# Mutating a nanobody against a phage gp6-like head-tail connector protein

The target, a phage gp6-like head-tail connector protein from Bacillota: MIPMPELRTKLRKLLDEQIPAGGSDADTRFLDADIDELLNEATNIYEAAATGWTLKAAMLQRELGQVESYSVGQERYDMRKLQDMVNYALKMAETYSRMAASSMGSVILRIQPPEVL

The starting nanobody: QVQLVESGGALVQPGGSLRLSCAASGFTLKGDGPRWYRQAPGKEREWVAGMGIILGIPSYEDSVKGRFTISRDDARNTVYLQMNSLKPEDTAVYYCNVKRVGDYWGQGTQVTVSS

Predicted complex (target, then binder):
Amino acid sequence: MIPMPELRTKLRKLLDEQIPAGGSDADTRFLDADIDELLNEATNIYEAAATGWTLKAAMLQRELGQVESYSVGQERYDMRKLQDMVNYALKMAETYSRMAASSMGSVILRIQPPEVL
Amino acid sequence: QVQLVESGGALVQPGGSLRLSCAASGFTLKGDGPRWYRQAPGKEREWVAGMGIILGIPSYEDSVKGRFTISRDDARNTVYLQMNSLKPEDTAVYYCNVKRVGDYWGQGTQVTVSS
Repeated sequence: MIPMPELRTKLRKLLDEQIPAGGSDADTRFLDADIDELLNEATNIYEAAATGWTLKAAMLQRELGQVESYSVGQERYDMRKLQDMVNYALKMAETYSRMAASSMGSVILRIQPPEVL
Repeated sequence: QVQLVESGGALVQPGGSLRLSCAASGFTLKGDGPRWYRQAPGKEREWVAGMGIILGIPSYEDSVKGRFTISRDDARNTVYLQMNSLKPEDTAVYYCNVKRVGDYWGQGTQVTVSS
């Protein structure tokens, strides 16, 4: 997809990476360059969202592995909460993967006679 | 333990060059999007440069585009900021940042551009 301001805003909403009021993309996990990379590699917005949530799951899994590998004697981060965040990110990735497949199937059914592949 | 340590800040004349380094320990930078910020005295911290998470594509704030280059050495677990054609307005403390579950920041390194 060609990255455009409207698509960036929509994808950020699907990824829960909205730019805060008075802020910039630098206040989020995904710079606009990251959002554009997701859009460029995707055929529809839901495919981009699925990839984005897969990346978030990978980031959380690395964080979880680091917490497990060294003693955190104080507070910081409950390992159960971190695992729940991983599970949520994976669920979101799967959900958007299904929506991407349905959207592509829906588009194919509604567009002109067969495309040459 | 997760740590980011900046180095390479110095006093340099206008038009000069510096290379900043940010060494990461306790985690692997590959797979993260490292960023550089700067804060001049009495000003808010501002984003300078970052690397994309997916392909490592660099991006820059408009005032440094064409002069600064962000890069990463995965073997050394280090991110760099090459600063060329330095101007007095580039004077600031430069910070390395990685956004994971929380924000991880280095201690900063001072860059001063002055005659």

The site is largely helical and rich in acidic residues. It includes a target loop, Thr28 to Leu31, a helix carrying Asp34 and Glu37, and a helical surface presenting Met59, Arg62 and Glu63. The nanobody engages it with all three complementarity-determining regions (CDRs) and with framework residues Tyr37 and Trp47. Numbering is sequential along each chain and follows no antibody scheme.

Every structure and every verdict on binding here is a computed prediction, with no experiment behind it. Each mutant is made from, and compared with, the best design so far, called the incumbent.

## Mutant 1: Asp32Gly + Arg35Tyr + Ile53Phe

Asp32Gly + Arg35Tyr + Ile53Phe scores far below the starting design. In CDR1, binder Asp32 originally forms a salt bridge with target Arg62, and binder Arg35 hydrogen-bonds to the target backbone. In CDR2, Ile53 rests against target Phe30, Asp34 and Met59. The mutant cannot be placed reliably, and the loss cannot be assigned to any one mutation.

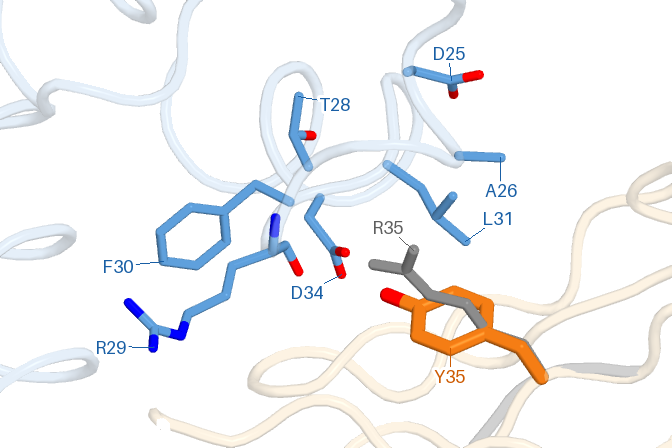
Arg35Tyr laid onto the incumbent's pose, with the old side chain gray, the new one orange, and target residues including Ala26, Thr28 and Arg29 blue. Each close-up shows one of several predicted models, with close polar atoms joined by dashes; only those that persist from model to model count as bonds in the text.

## Mutant 2: Arg100Asn

Arg100Asn, in CDR3, is less likely to bind, by the model. Although close to the positive charge of target Arg62, the arginine forms a salt bridge with target Glu63 and a hydrogen bond with Gln66. Asparagine is neutral and probably too short to replace it, though the mutant's position is uncertain.

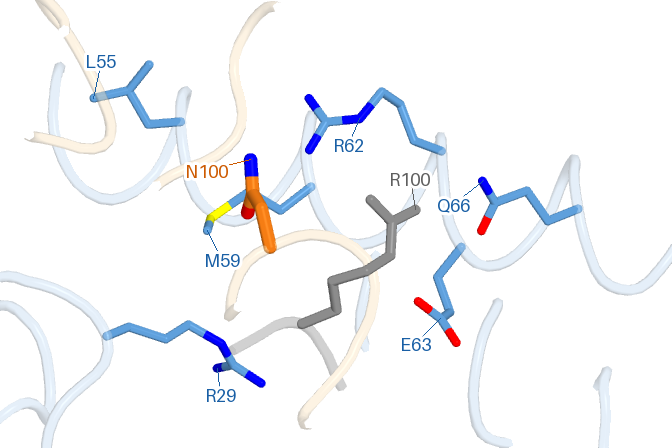
Arg100Asn superimposed on the incumbent's pose, near target Arg62, Glu63 and Gln66.

## Mutant 3: Arg35Gln

Arg35Gln is predicted to destabilize the complex severely. This CDR1 arginine hydrogen-bonds to the backbone of target Ala26, Thr28 and Arg29 while lying against Leu31. No dependable structure emerges for the mutant, but a shorter amide plausibly cannot gather backbone carbonyls as a guanidinium group does.

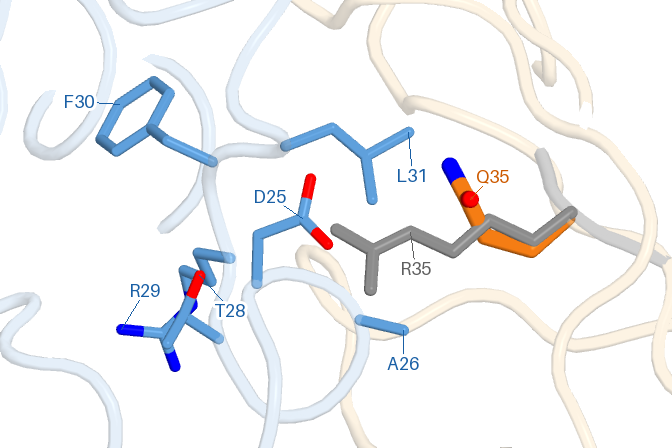
Arg35Gln laid onto the incumbent's pose, beside target Ala26, Thr28, Arg29 and Leu31.

## Mutant 4: Arg100Leu

Arg100Leu scores below the incumbent. Leucine offers neither a charge for target Glu63 nor a side-chain hydrogen bond for Gln66. Losing these is a reasonable explanation, although the model does not settle on how this mutant sits.

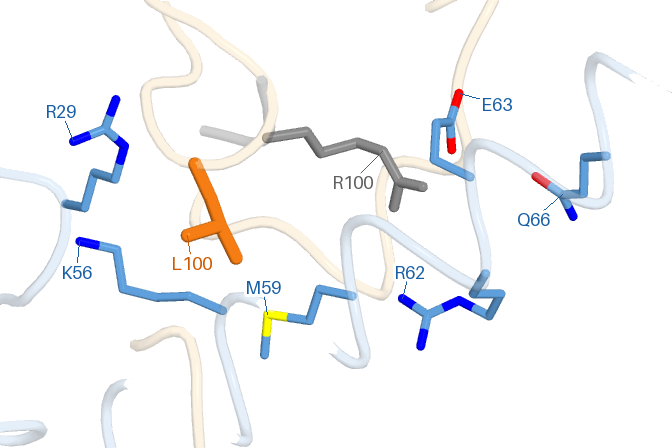
Arg100Leu with target Met59, Arg62, Glu63 and Gln66.

## Mutant 5: Arg35Ile

With Arg35Ile, the model finds binding far less likely. Isoleucine might suit target Leu31, but its side chain cannot donate hydrogen bonds to the neighboring backbone. The mutant's contacts are unresolved; taken with glutamine, the result suggests that both reach and donor groups matter here.

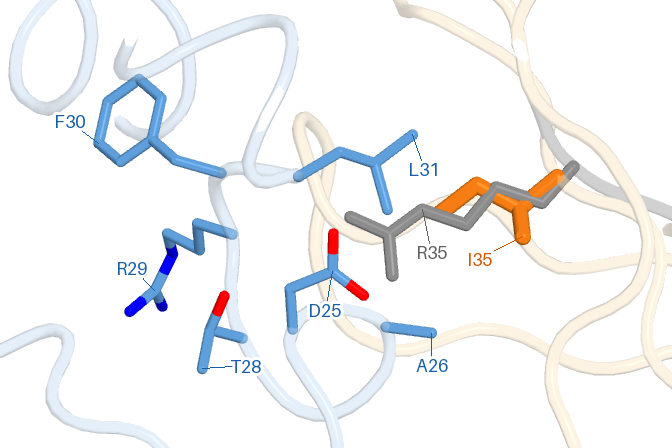
Arg35Ile beside target Ala26 and the loop from Thr28 to Leu31.

## Mutant 6: Gly31Asp + Asp32Leu + Arg100Leu

Gly31Asp + Asp32Leu + Arg100Leu scores about level with the incumbent and is not adopted. In CDR1, position 31 loses its backbone hydrogen bond to target Arg62, and position 32 trades its salt bridge for a glancing contact. Binder Leu100 keeps the backbone hydrogen bond to target Arg29 and leans on Met59 instead of Glu63 and Gln66. Since Arg100Leu alone is unfavorable, one or both CDR1 mutations appear to compensate.

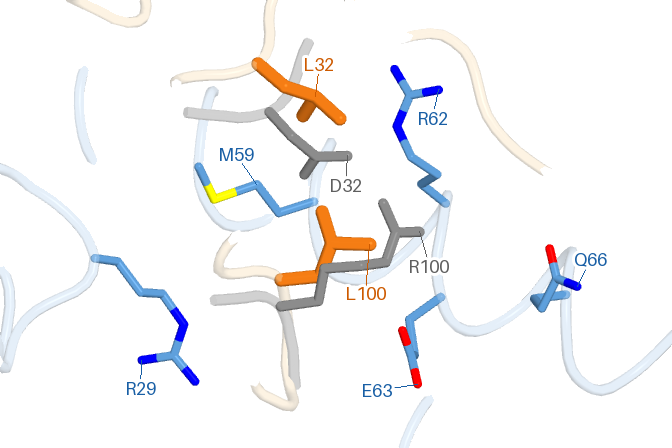
Arg100Leu and Asp32Leu with target Arg29, Met59, Arg62 and Glu63.

## Mutant 7: Ser59Leu

Ser59Leu, in CDR2, is predicted to be strongly destabilizing. The serine only grazes target Leu31 and Ala33, so lost contacts hardly explain the result. Leucine may be too bulky for the space, but there is no trustworthy mutant structure to confirm this.

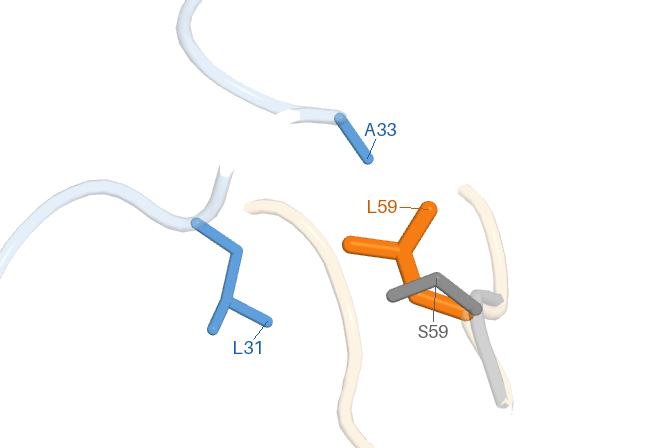
Ser59Leu overlaid on the incumbent's pose, next to target Leu31 and Ala33.

## Mutant 8: Ser59Met

Ser59Met scores far below the incumbent. Methionine is unbranched and more flexible than leucine, yet it too leaves the complex poorly defined. Both results fit a preference for a small or polar residue beside target Leu31 and Ala33.

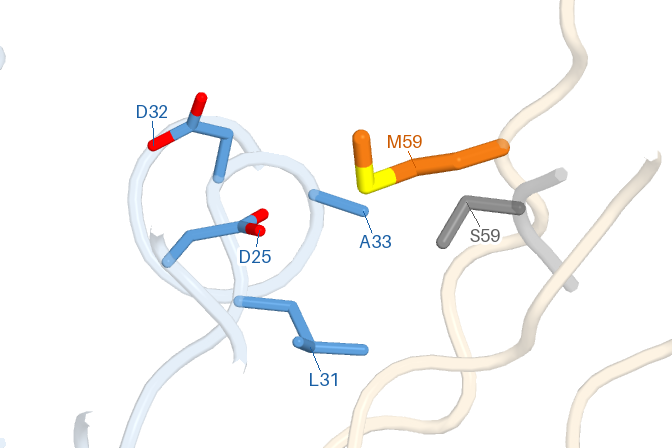
Ser59Met with target Asp25, Leu31, Asp32 and Ala33.

## Mutant 9: Lys99Arg

Lys99Arg makes binding less likely, by the model. This CDR3 lysine lies along target Asp27, Thr28 and Arg29. Arginine preserves the charge, so its broader tip may be the difficulty, although its placement is uncertain.

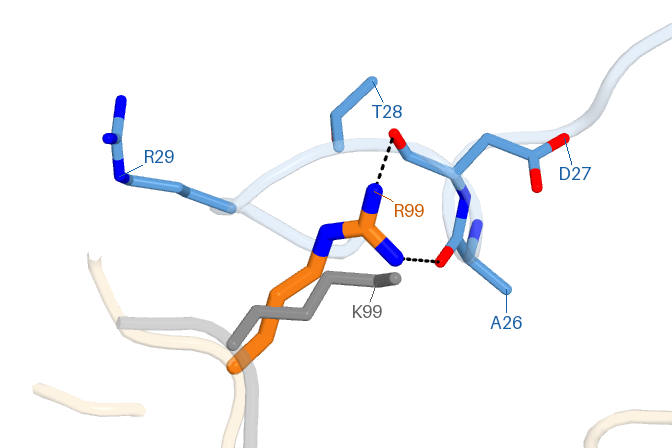
Lys99Arg alongside target Ala26 to Arg29.

## Mutant 10: Lys99Asp

A large destabilization is predicted for Lys99Asp. Aspartate removes the lysine's long aliphatic stem and would bring negative charge near target Asp27. Repulsion could explain why it fares worse than arginine, but the model offers no firm arrangement to inspect.

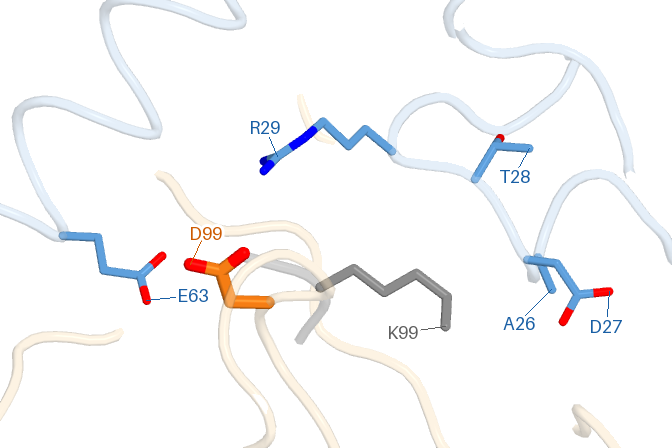
Lys99Asp with target Asp27, Thr28, Arg29 and Glu63.

## Mutant 11: Val101Thr

Val101Thr scores far above the starting design and becomes the incumbent. The CDR3 valine presses against target Glu63 and Tyr77. Threonine hydrogen-bonds to target Arg29 and Glu63, adds a backbone hydrogen bond to Glu63, and nestles against Leu82 and Met85. Exchanging a methyl for a hydroxyl at nearly constant size probably suits this partly polar, partly hydrophobic spot.

Elsewhere, CDR2 gains contacts with target Ala33 and Asp34. Binder Trp47 leaves target Leu31, and target Glu63 loses its salt bridge to binder Arg100 and its hydrogen bond to binder Tyr104.

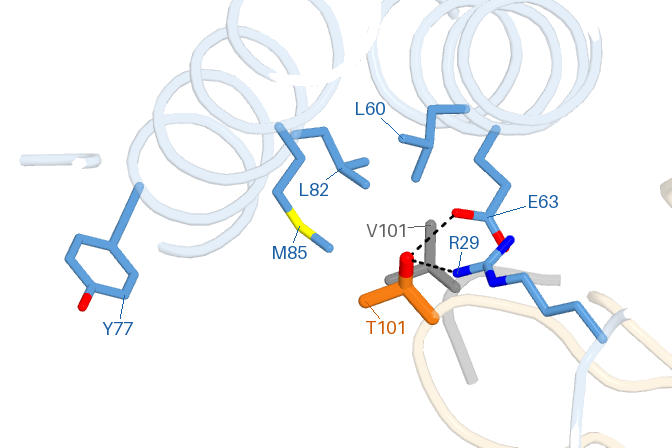
Val101Thr among target Arg29, Glu63, Tyr77, Leu82 and Met85.

## Mutant 12: Ile57Thr

Ile57Thr is predicted to stabilize the complex and is carried forward with Val101Thr. Both the old and new CDR2 side chains touch target Ala33, so the contacts do not explain the gain. A smaller, more polar residue may simply be more comfortable beside an acidic helix.

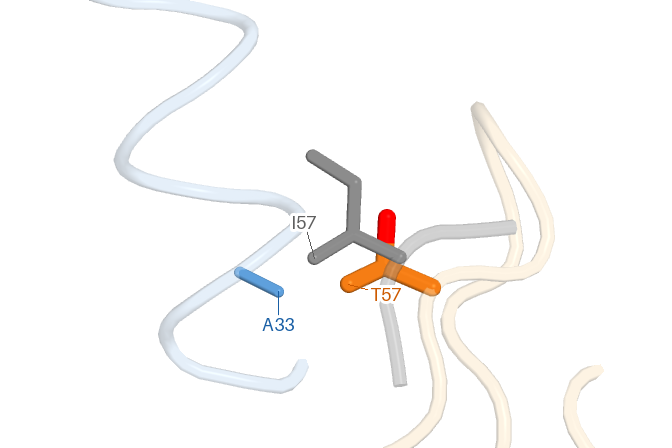
Ile57Thr next to target Ala33.

## Mutant 13: Arg35Asn + Ile53Met + Thr101Glu

Arg35Asn + Ile53Met + Thr101Glu is far less likely to bind, by the model. Binder Asn35 loses the arginine's hydrogen bonds and merely brushes target Ala26 and Leu31, while binder Met53 preserves the isoleucine's contacts. Binder Glu101 gives up the side-chain hydrogen bond to target Glu63 but gains a salt bridge with Lys81. The earlier single mutants make position 35 the leading suspect, without clearing the others.

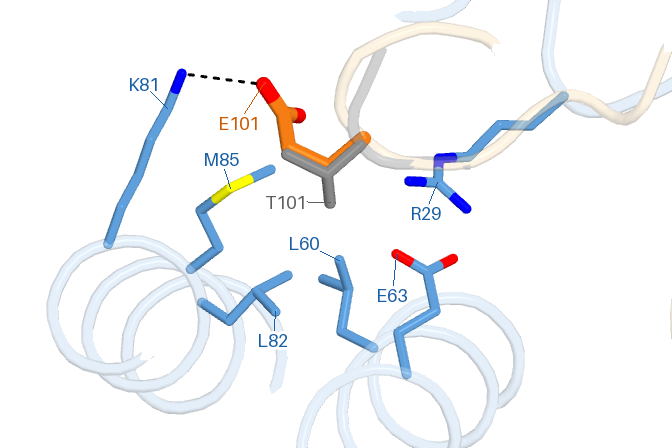
Thr101Glu with target Glu63, Lys81, Leu82 and Met85.

## Mutant 14: Gly52Ile

Gly52Ile, in CDR2, scores far below the incumbent. Glycine makes only faint contact with target Leu31 and Asp34, and the mutant has no well-defined fit. A bulky, beta-branched side chain may crowd the target or distort the binder loop.

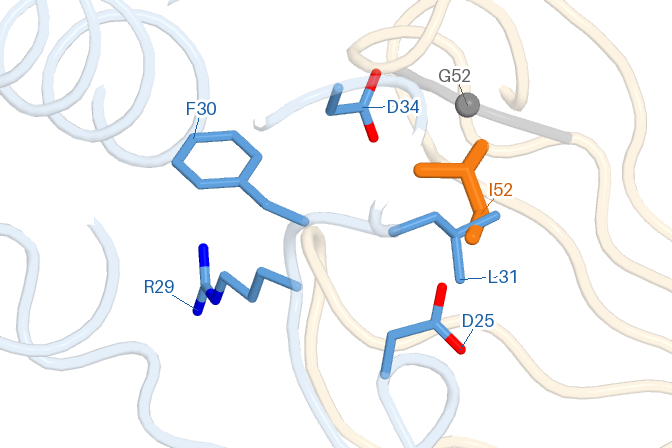
Gly52Ile laid onto the incumbent's pose, near target Phe30, Leu31 and Asp34.

## Mutant 15: Arg35Lys + Ile54Gln + Leu55Asp

The model predicts that Arg35Lys + Ile54Gln + Leu55Asp greatly destabilizes the complex. Binder Lys35 keeps the charge and touches target Ala26 and Leu31, but the hydrogen bonds to the backbone disappear. In CDR2, Gln54 loses contact with target Asp34 and Leu38, and Asp55 puts a carboxylate near target Glu37, where leucine had rested. Any of these could contribute.

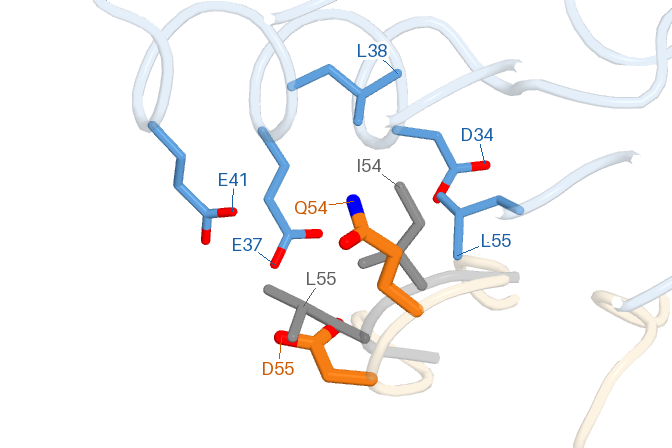
Ile54Gln and Leu55Asp with target Asp34, Glu37, Leu38 and Glu41.

## Mutant 16: Ser59Thr + Lys99Arg + Arg100Tyr

Ser59Thr + Lys99Arg + Arg100Tyr makes binding much less likely, by the model. The original residues meet the target loop, and binder Arg100 also reaches target Glu63 and Gln66; their replacements cannot be located with confidence. Lys99Arg is unfavorable alone in the starting design, but its share of this loss is unknown.

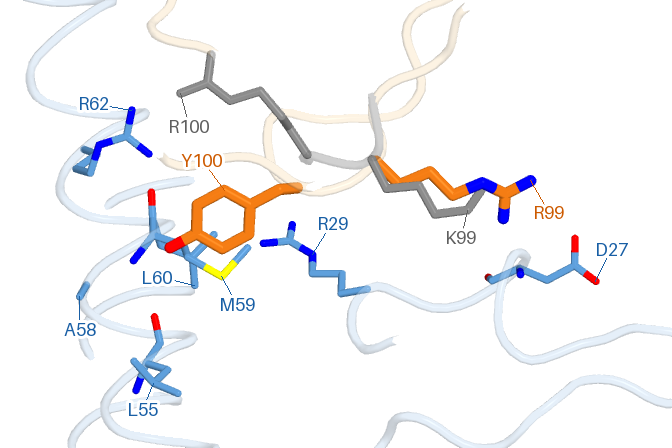
Arg100Tyr and Lys99Arg superimposed on the incumbent's pose, near target Asp27, Arg29, Met59 and Arg62.

## Mutant 17: Phe27Leu + Gly31Asn + Thr101Asn

Phe27Leu + Gly31Asn + Thr101Asn leaves predicted stability essentially unchanged, and the incumbent stays. In CDR1, Leu27 loses a marginal contact with target Gln66, while Asn31 gains a backbone hydrogen bond to target Arg62. Binder Asn101 sits against target Leu60, Leu82 and Met85 without threonine's bonds to Glu63. Binder Tyr104 now hydrogen-bonds to that glutamate, so gains and losses may cancel.

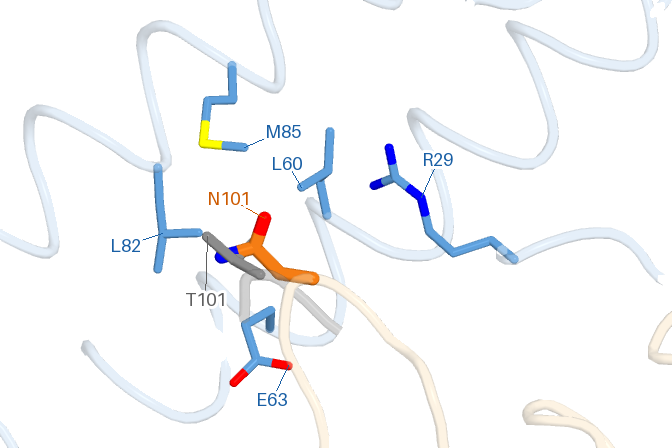
Thr101Asn among target Leu60, Glu63, Leu82 and Met85.

## Mutant 18: Asp32Leu + Gly52Ser + Leu55Arg

Asp32Leu + Gly52Ser + Leu55Arg scores above the incumbent and replaces it. Binder Leu32 exchanges the salt bridge with target Arg62 for hydrophobic contact with Met59. Binder Ser52 meets target Ala33 and hydrogen-bonds to Glu37, while binder Arg55 stays against target Glu37 and adds a salt bridge with Glu41.

Nearby, binder Thr57 gains a hydrogen bond to target Glu37, and binder Ile54 withdraws from target Asp34 and Glu37. CDR2 seems better matched to the acidic helix, although no single mutation can be credited.

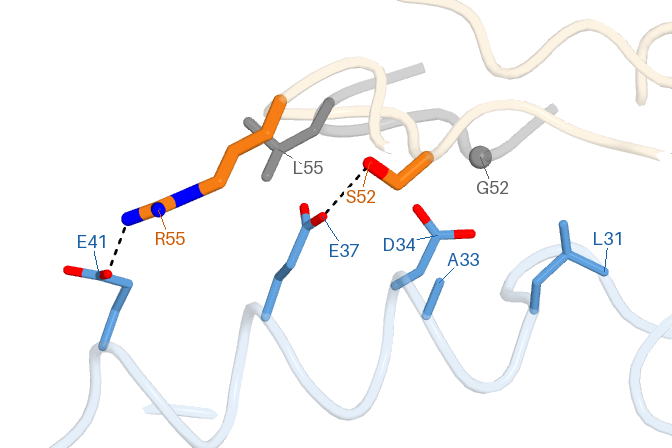
Gly52Ser and Leu55Arg with target Ala33, Asp34, Glu37 and Glu41.

## Mutant 19: Ile54Leu

Ile54Leu is about as likely to bind as the incumbent, by the model, and is not kept. Either isomer makes hydrophobic contact from CDR2 to target Leu55, so branching appears to matter little here. Binder Arg100 regains its salt bridge with target Glu63, without evident net benefit.

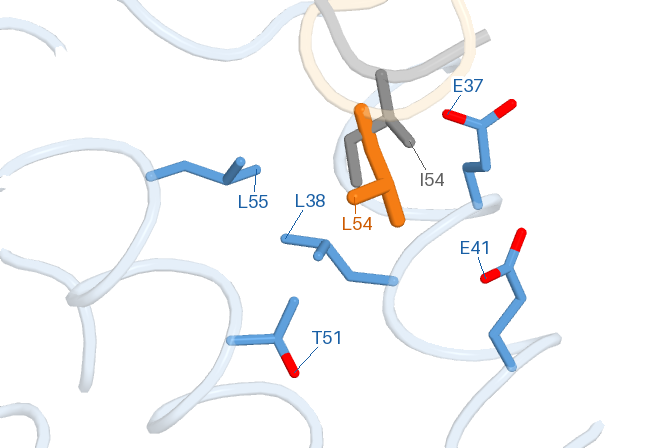
Ile54Leu with target Glu37, Leu38 and Leu55.

## The final design: Asp32Leu + Gly52Ser + Leu55Arg + Ile57Thr + Val101Thr

The best design is mutant 18, which includes the mutations of mutants 11 and 12. It scores far above the starting nanobody, and its interface is predicted with confidence.

Its sequence: QVQLVESGGALVQPGGSLRLSCAASGFTLKGLGPRWYRQAPGKEREWVAGMSIIRGTPSYEDSVKGRFTISRDDARNTVYLQMNSLKPEDTAVYYCNVKRTGDYWGQGTQVTVSS

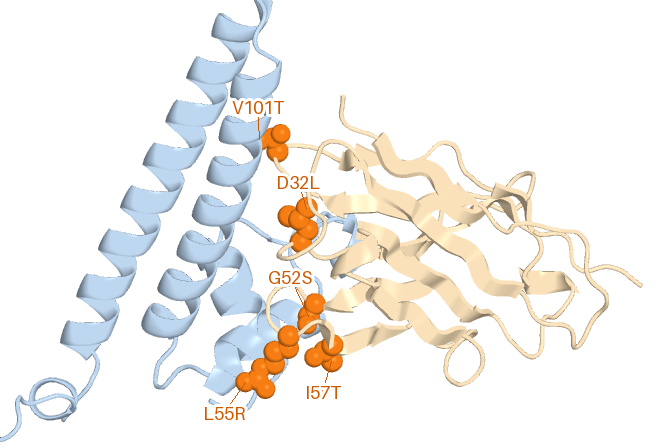
The final complex, with the target pale blue, the binder pale orange and the side chains that differ from the start as orange spheres.

## What this target wants from a binder

The predictions favor arginine at binder position 35, hydrogen-bonded to the backbone of target Ala26, Thr28 and Arg29. Every mutant that replaces it scores far lower. In CDR3, they favor lysine at 99 and arginine at 100, although leucine at 100 is tolerated alongside CDR1 mutations. Threonine at 101 brings the largest gain from a single mutation, apparently by offering target Glu63 a hydroxyl while fitting against Met85.

Facing target Glu37 and Glu41, the model prefers hydrogen-bond donors and positive charge, supplied by binder Ser52, Thr57 and Arg55. Hydrophobic binder residues at 32, 53 and 54 cover target Phe30, Met59 and Leu55, with isoleucine and leucine about equal at 54. The benefit of binder Leu32, Ser52 and Arg55 is shown only as a set.

The predictions argue against large hydrophobic side chains at binder positions 52 and 59, even though the original residues scarcely touch the target. They also disfavor aspartate at binder position 99 and, less certainly, at 55, both of which face target carboxylates.